Nanobody substitutions against a bacterial IS3/IS911 family transposase

Target, an IS3/IS911 family transposase (possibly a single domain of it): MSEKQRKSFTAQFKAKVALEAIRGEKTLNEIGREFGIHPNLVGQWKREVQEHAAGLFEAKRGPKPADPLADPEKL

Starting nanobody, numbered sequentially rather than by an antibody scheme: QVQLQESGGGLVQAGGSLRLSCAASGNLNSVSVMGWYRQAPGKEREFVAGIIRDVGLKYADSVKGRFTISRDNAKNTVYLQMNSLKPEDTAVYYCAVLYIRMGPPVTYRLYWGQGTQVTVSS

Predicted complex (target, then binder):
């Protein structure tokens, strides 16, 4: 049995697909057909964006900026 | 390099409105999440609102129904319409941009503005 071929996609292409999915005007199947990729990949890339964004949105204090006391040039 | 410039802060009476804007310079053509945080004197910074494009919205519970976030992607500008302002909304408001690169691995960078003062008098 042949191993499933893995495609390499550019970051720009993944971003374009993920943003289309987040916009929600098309189903994952429609996006998959339009971009020539499996709908499961469309869903995966959508979730990756949403999960990173959720970290920003759900942190009560927000992501920390560089802490001056944690600056590696101190000490 | 992404640089952020907030504007629109000021003094307003309780019940009033302000609109904040934050223009980002630099390239945000990949996935970017823009949002607002605030920090009142003696308190920790807290999330206010965030947006992915014009559809992925989230608000802190304390501002739901009063604040509206929006974004002009062509201008790389995010807005915060603040209505029915209360004295407890008094804080420095910071714009933030999370740039997400979808390469292997998925990485991100976070940029902050310098802040704009909002003061709500009773």
């Amino acid at each position: 049995m042949s191993e499933k071929q893995r495609k390499s996609f550019t970051a720009q292409f993944k971003a374009k697909v993920a943003l289309e999915a987040i916009r929600g005007e098309k189903t994952l199947n429609e996006i998959g057909r339009e971009f020539g990729i499996h709908p499961n990949l469309v869903g995966q890339w959508k979730r990756e964006v949403q999960e990173h964004a959720a970290g920003l949105f759900e942190a009560k204090r927000g992501p920390k900026p560089a802490d001056p006391l944690a600056d590696p040039e101190k000490l | 390099q992404v640089q952020l410039q907030e504007s629109g802060g000021g003094l307003v009476q309780a019940g009033g409105s302000l609109r904040l804007s934050c223009a980002a310079s630099g390239n945000l053509n990949s996935v970017s999440v823009m949002g607002w945080y605030r920090q009142a004197p003696g308190k920790e910074r807290e999330f206010v609102a965030g947006i992915i494009r014009d559809v992925g919205l989230k608000y802190a519970d304390s501002v739901k129904g009063r604040f509206t976030i929006s974004r002009d992607n062509a201008k790389n500008t995010v807005y915060l319409q603040m209505n029915s302002l209360k004295p407890e909304d008094t804080a420095v408001y910071y714009c933030a941009v999370l740039y997400i690169r979808m390469g292997p691995p998925v990485t991100y960078r976070l940029y902050w503005g310098q802040g704009t003062q909002v003061t709500v008098s009773s």

All structures and outcomes here come from computed predictions, not from measurements of binding.

1. Problem: The binder's Val31, in CDR1, rests against the target's Ala15, Leu19 and Val49. What does p.Val31Ile do to the predicted strength of the complex? Solution: Nothing notable. Ile31 meets the same residues, so this hydrophobic patch seems to accept an extra carbon without rewarding it. The starting sequence remains the working design.

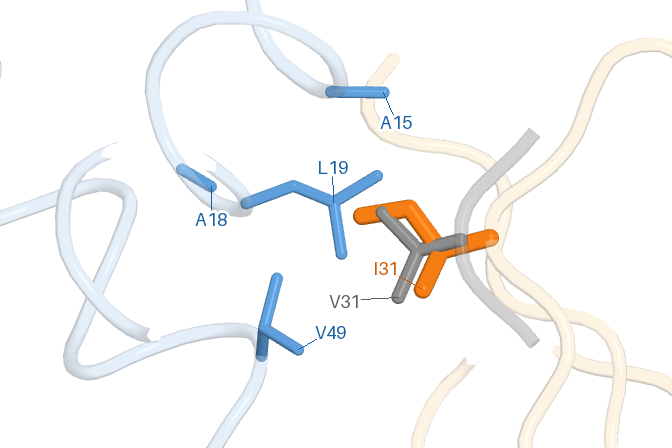
The binder's p.Val31Ile near target Ala15, Ala18, Leu19 and Val49, with the old side chain gray, the new one orange and target residues blue. Only one of the repeated predictions is pictured each time, with dashes for its possible hydrogen bonds; the text goes by what most predictions agree on, which may be fewer bonds.

2. Problem: The binder's Arg53, in CDR2, touches the target's Leu19 and lies near its likewise positive Arg23. Would p.Arg53Asp make predicted binding worse or better? Solution: Better. Asp53 keeps the Leu19 contact and ends the pairing of like charges. It forms no salt bridge of its own, so the gain probably comes from replacing repulsion with a more agreeable local charge. This variant becomes the working design.

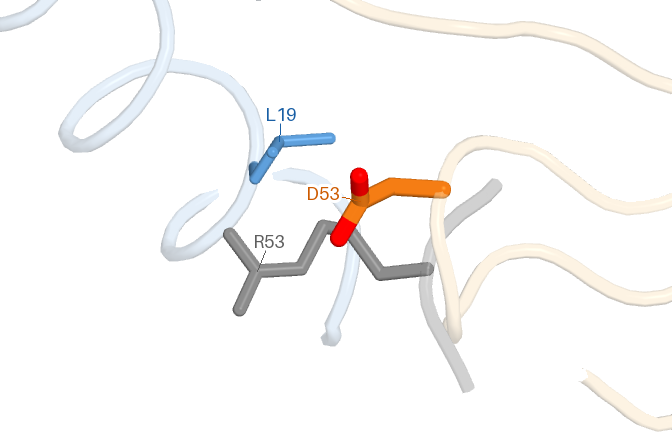
The p.Arg53Asp substitution beside target Leu19, with the old binder overlaid on the new pose.

3. Problem: In the binder's CDR3, Leu98 lies against the target's His52, and Arg109 grazes its Glu73. Is the p.Leu98Phe + p.Arg109Ser variant predicted to bind more strongly than the working design? Solution: No, more weakly. Phe98 reaches target Leu56 as well as His52, Ser109 has no lasting contact, and the binder's Tyr108 loses its hold on His52. The ring may crowd its neighbors, but the two effects cannot be separated. Neither substitution is kept.

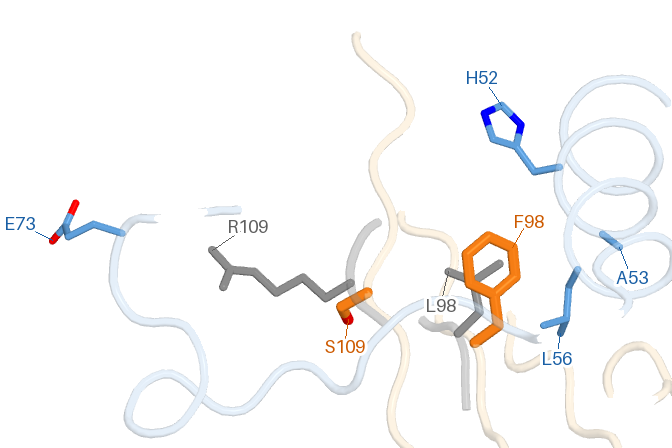
The p.Leu98Phe + p.Arg109Ser pair with target His52, Ala53, Leu56 and Glu73.

4. Problem: The binder's Arg101, in CDR3, leans on the target's Ala11. Were the binder to carry p.Arg101Gly, how would it be expected to fare? Solution: Likely far worse than the working design. Gly101 makes no lasting contact, and the binder's Ile100 leaves target His52, although its Tyr108 gains a hydrogen bond there. Glycine removes the side chain and frees the backbone, which may unsettle the loop. Arg101 stays.

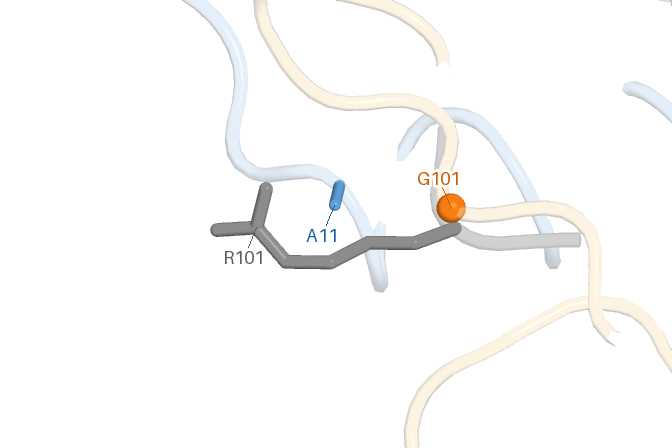
The p.Arg101Gly substitution beside target Ala11.

5. Problem: In the binder's CDR2, Val55 sits against the target's Ile22 and Arg23, while Gly56 brushes its Ile22 and Phe57. What happens to predicted binding with p.Val55Trp + p.Gly56Val? Solution: It decreases. Trp55 keeps valine's partners, and Val56 finds no stable one. The binder's Ile52 gives up target Ala53 and Phe57 for Leu19, suggesting that added bulk at one or both positions displaces the loop. The pair is dropped.

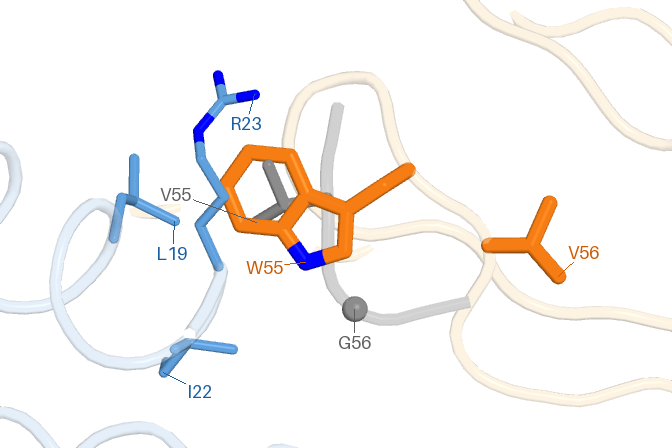
The p.Val55Trp + p.Gly56Val pair with target Leu19, Ile22 and Arg23.

6. Problem: The binder's Val33, in CDR1, nestles against the target's Ala53, Leu56 and Phe57. Can p.Val33Ser be made without losing predicted binding? Solution: No, predicted binding drops sharply. The variant cannot be placed reliably on the target. Serine is smaller and polar, so it probably leaves a gap and puts a hydroxyl among nonpolar groups that offer it little hydrogen bonding. Val33 stays.

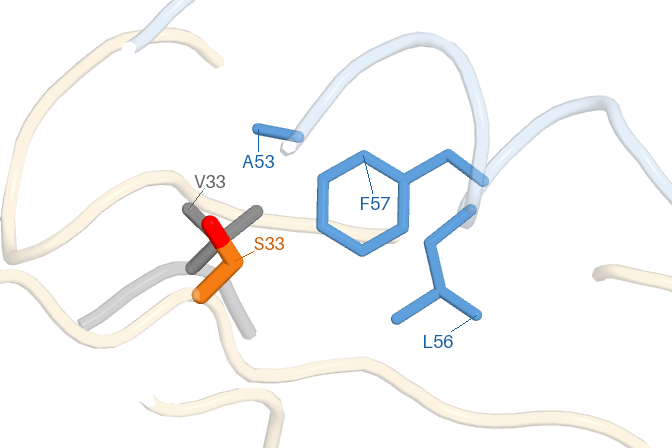
The p.Val33Ser substitution with target Ala53, Leu56 and Phe57.

7. Problem: The binder's Arg109, in CDR3, has only a glancing contact with the target's Glu73. What does p.Arg109Val do to the modelled strength of the complex? Solution: Nothing notable. Val109 has no persistent partner, so the arginine appears dispensable. That makes Phe98 the likelier cause of the loss in variant 3, though Ser109 is not tested alone. The working design is unchanged.

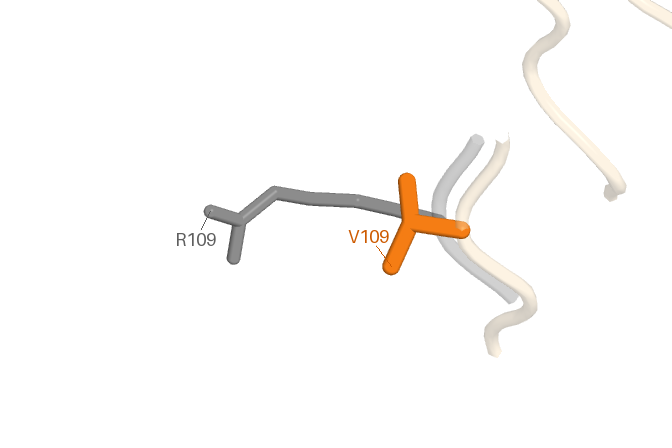
The p.Arg109Val substitution, with the old binder overlaid on the new pose and no target residue near enough to draw.

8. Problem: The binder's Asp53, in CDR2, contacts the target's Leu19. Would p.Asp53Tyr make the binder worse or better in the prediction? Solution: Worse. Tyr53 touches both Leu19 and Arg23 of the target, yet the wider contact does not pay. Aspartate now outdoes both a positive and a neutral residue here, which suggests that a negative charge, a small side chain or both suit this spot. Asp53 stays.

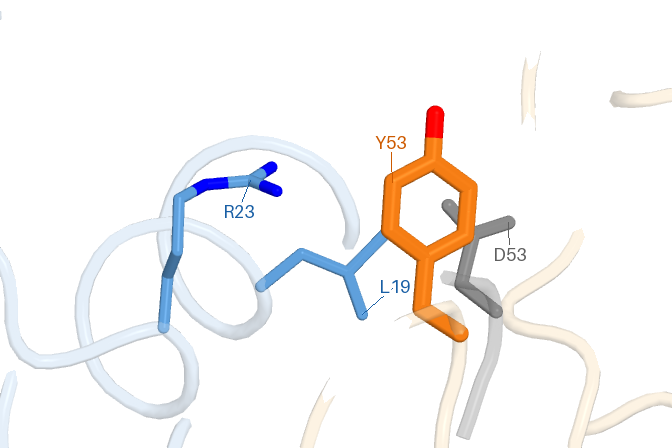
The p.Asp53Tyr substitution with target Leu19 and Arg23.

9. Problem: The binder's Val55 (CDR2) contacts the target's Ile22 and Arg23, and its Leu98 (CDR3) contacts His52. Is p.Val55Thr + p.Leu98Asp predicted to give a stronger binder? Solution: No, an equivalent one. Thr55 retains only Arg23, while Asp98 hydrogen-bonds to His52. The binder's Tyr37 no longer presses on target Leu56, nor its Met102 on Ala11. The new polar bond may offset the lost nonpolar contact. Neither substitution is carried forward.

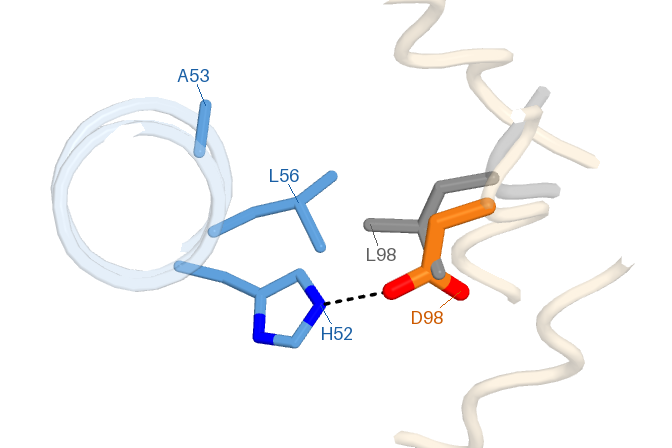
The p.Leu98Asp substitution with target His52, Ala53 and Leu56.

10. Problem: The binder's Gly56 (CDR2) skims the target's Ile22 and Phe57, and its Tyr108 (CDR3) rests on His52. How would a binder carrying p.Gly56Pro + p.Tyr108Arg be expected to fare? Solution: Likely on par with the working design. Pro56 has no lasting contact, while Arg108 lies against His52 and hydrogen-bonds to its backbone. Target Phe57 trades the binder's Lys58 for Leu57, and target Ala53 trades the binder's Ile52 for Ile100. These exchanges seem to balance, and the pair is not kept.

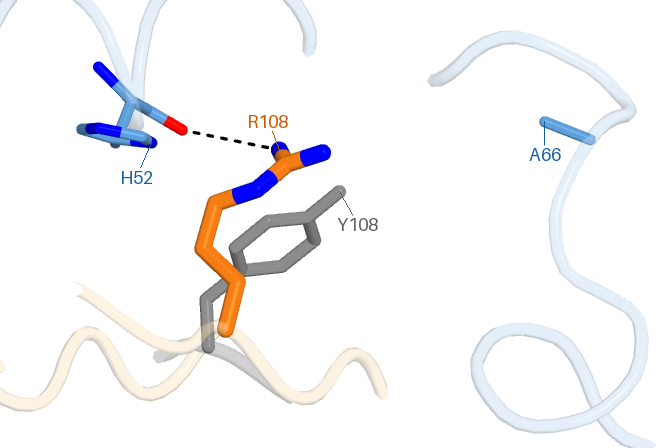
The p.Tyr108Arg substitution with target His52 and Ala66.

11. Problem: In the working design, the binder's Val31 (CDR1) touches the target's Ala15 and Val49, and its Tyr108 (CDR3) touches His52. What happens to computed binding with p.Val31Ile + p.Tyr108Leu? Solution: It increases. Ile31 also reaches target Leu19, and Leu108 keeps the His52 contact with a smaller side chain. Ile31 alone was neutral in the starting sequence, which hints at Leu108 or the combination, but the background has since changed and credit remains uncertain. Both enter the working design.

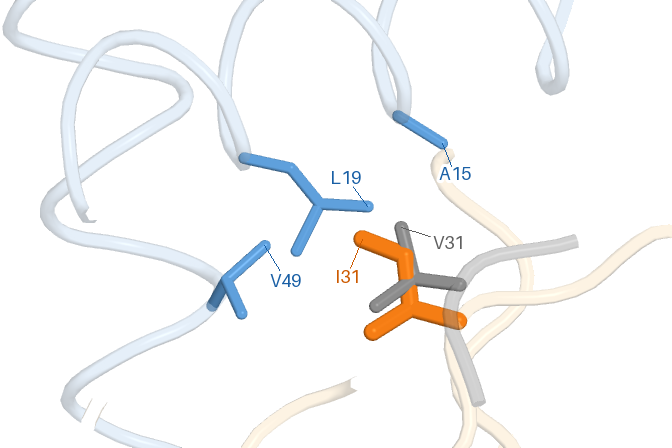
The p.Val31Ile substitution with target Ala15, Leu19 and Val49.

12. Problem: In CDR3, the binder's Arg101 is now modelled in a salt bridge with the target's Glu73, and Gly103 hydrogen-bonds through its backbone to target Lys14. Can p.Arg101Tyr + p.Gly103Glu be made without sacrificing predicted binding? Solution: No, predicted binding falls steeply. No dependable binding pose emerges. Tyrosine cannot form the salt bridge, and glutamate may forbid a backbone shape that glycine allows; either could be responsible. Both are discarded.

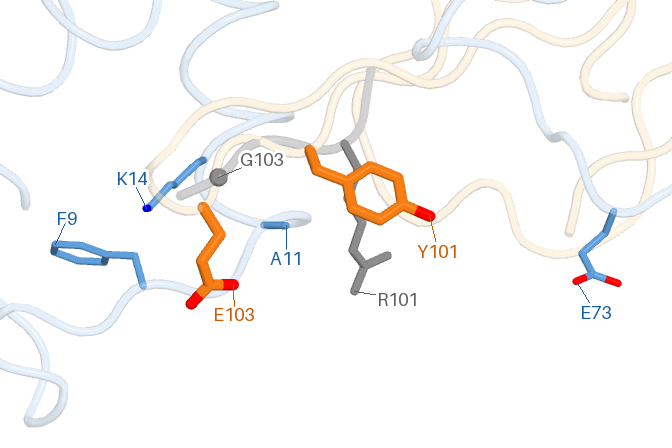
The p.Arg101Tyr + p.Gly103Glu pair with target Phe9, Ala11, Lys14 and Glu73.

13. Problem: The binder's Ile52 (CDR2) sits against the target's Ala53 and Phe57, and its Ile100 (CDR3) against His52. What does p.Ile52Val + p.Ile100Lys do to the predicted strength of the complex? Solution: It weakens it greatly. The position of the binder becomes uncertain, so no new contacts can be trusted. Valine may underfill its site, and lysine may bring a charge into a largely nonpolar one, but their shares are unknown. Both isoleucines stay.

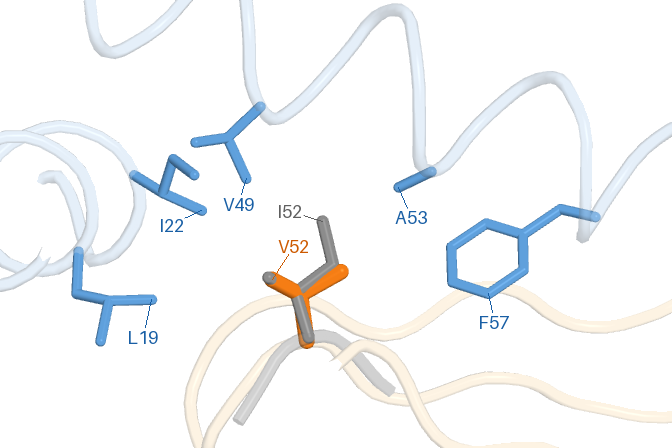
The p.Ile52Val substitution, overlaid on the earlier design's pose, with target Leu19, Ile22, Val49, Ala53 and Phe57.

14. Problem: The binder's Val55 (CDR2) contacts the target's Ile22 and Arg23, while its Met102 (CDR3) lies among Ala11, Lys14, Ala15, Trp45, Glu48 and Val49. Would p.Val55Ile + p.Met102Leu make modelled binding worse or better? Solution: Better. Ile55 keeps the same partners, and Leu102 keeps Lys14, Trp45, Glu48 and Val49. The binder shifts, bringing its Leu28 onto target Gln12 and taking its Val106 off His52. A slightly fuller side chain at 55 or a less flexible one at 102 may seat it better, though neither is tested alone. Both join the working design.

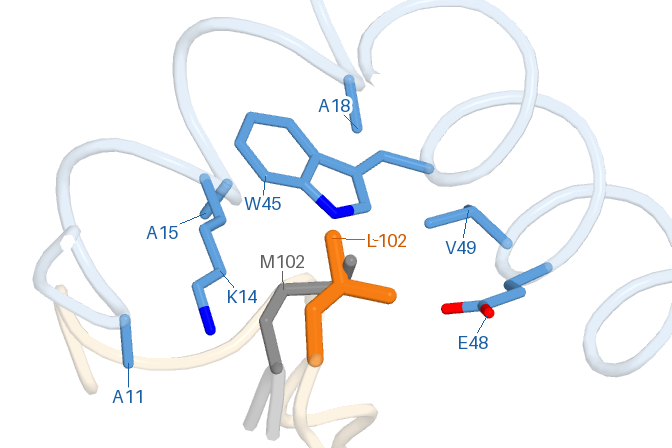
The p.Met102Leu substitution with target Ala11, Lys14, Ala15, Ala18, Trp45, Glu48 and Val49.

15. Problem: The binder's Leu28 (CDR1) rests on the target's Gln12, and its Leu110 (CDR3) lightly brushes Leu56 and Asp67. Is the p.Leu28Ile + p.Leu110Phe variant a stronger predicted binder than the working design? Solution: No, a far weaker one. It has no trustworthy pose on the target. Branching nearer the backbone at 28 or a bulky ring at 110 could spoil the fit, and this variant cannot distinguish them. Neither is kept.

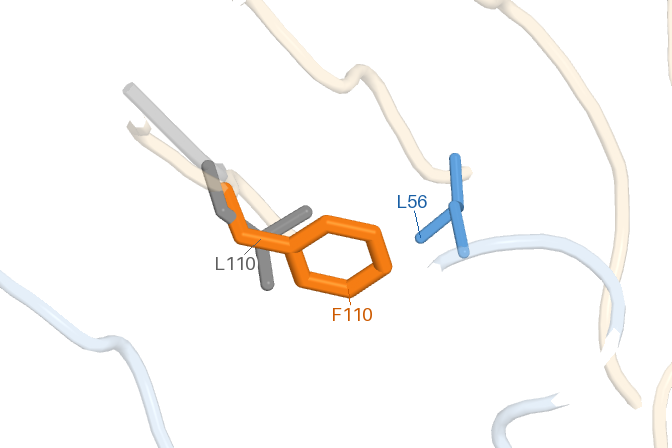
The p.Leu110Phe substitution, overlaid on the earlier design's pose, with target Leu56.

16. Problem: The binder's Leu110, in CDR3, again starts in faint contact with the target's Leu56 and Asp67. How would a binder carrying only p.Leu110Phe be expected to fare? Solution: Likely far worse than the working design. The pose moves, Phe110 meets target Leu69, and the binder's Val106 returns to His52. The ring probably does not fit the previous arrangement. It is enough to cause a large loss without Ile28, whose own effect remains unknown. Leu110 stays.

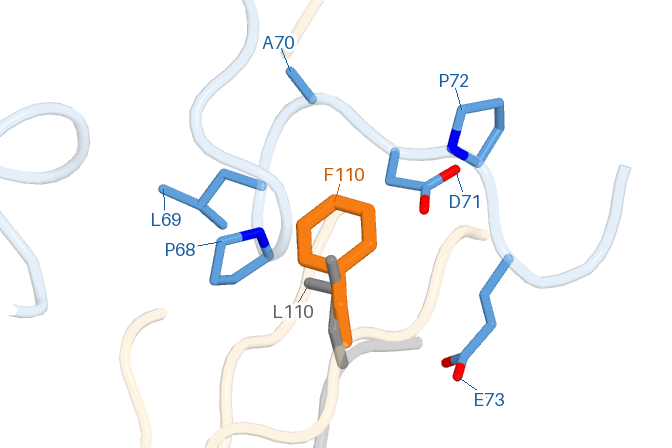
The p.Leu110Phe substitution with target Pro68, Leu69, Ala70, Asp71, Pro72 and Glu73, the old binder overlaid on the new pose.

17. Problem: Neither the binder's Asn27 (CDR1) nor its Tyr111 (CDR3) keeps any regular contact with the target. What happens to predicted binding with p.Asn27Tyr + p.Tyr111Asn? Solution: It decreases greatly. The modelled complex has no reliable arrangement. The contacts do not explain this, though either residue might support the shape of its loop. The pair is dropped.

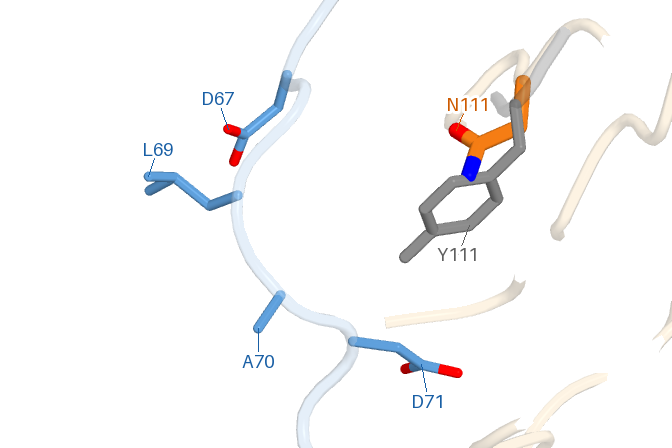
The p.Tyr111Asn substitution, overlaid on the earlier design's pose, with target Asp67, Leu69, Ala70 and Asp71.

The best design overall is variant 14, carrying p.Val31Ile + p.Arg53Asp + p.Val55Ile + p.Met102Leu + p.Tyr108Leu. It is predicted to bind far better than the starting nanobody, with moderate confidence in the interface.

Final sequence: QVQLQESGGGLVQAGGSLRLSCAASGNLNSISVMGWYRQAPGKEREFVAGIIDDIGLKYADSVKGRFTISRDNAKNTVYLQMNSLKPEDTAVYYCAVLYIRLGPPVTLRLYWGQGTQVTVSS

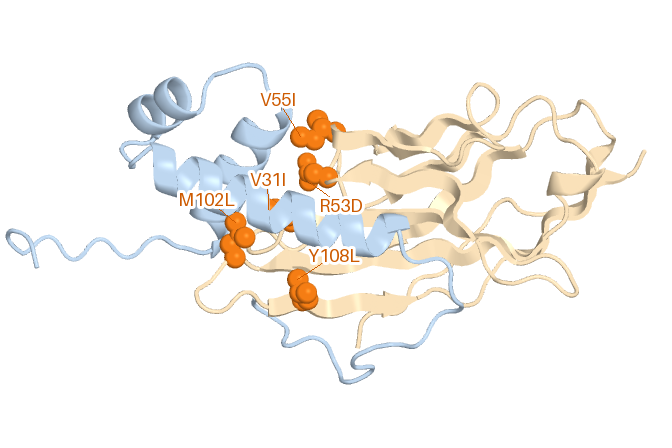
The final complex, with the target pale blue, the binder pale orange and side chains that differ from the start as orange spheres.

The predictions favor a binder that covers the target's helices with medium-sized hydrophobic side chains. The binder's Val33 and Ile52, helped by framework Tyr37 and Phe47, cover the target patch of Ala53, Leu56 and Phe57. Its Ile31 faces target Ala15, Leu19 and Val49, Ile55 meets Ile22 and Arg23, and Leu102 sits by Trp45 and Val49. The binder's Leu98, Ile100 and Leu108 surround target His52, where hydrogen-bonding replacements at 98 and 108 appear tolerable in the pairs tried.

Near target Arg23, the predictions favor negative charge, with aspartate at binder position 53 beside the salt bridge made by Asp54. They also favor keeping the binder's Arg101 and probably Gly103, whose backbone bonds to target Lys14.

The clearest things to avoid in the binder are serine at 33, arginine or tyrosine at 53, glycine at 101 and phenylalanine at 110. Large rings at 55 and 98, lysine at 100 and changes at 27 or 111 are suspect, but only from paired substitutions. In these models, extra contact need not bring a gain, and a residue with little contact is not always free to change.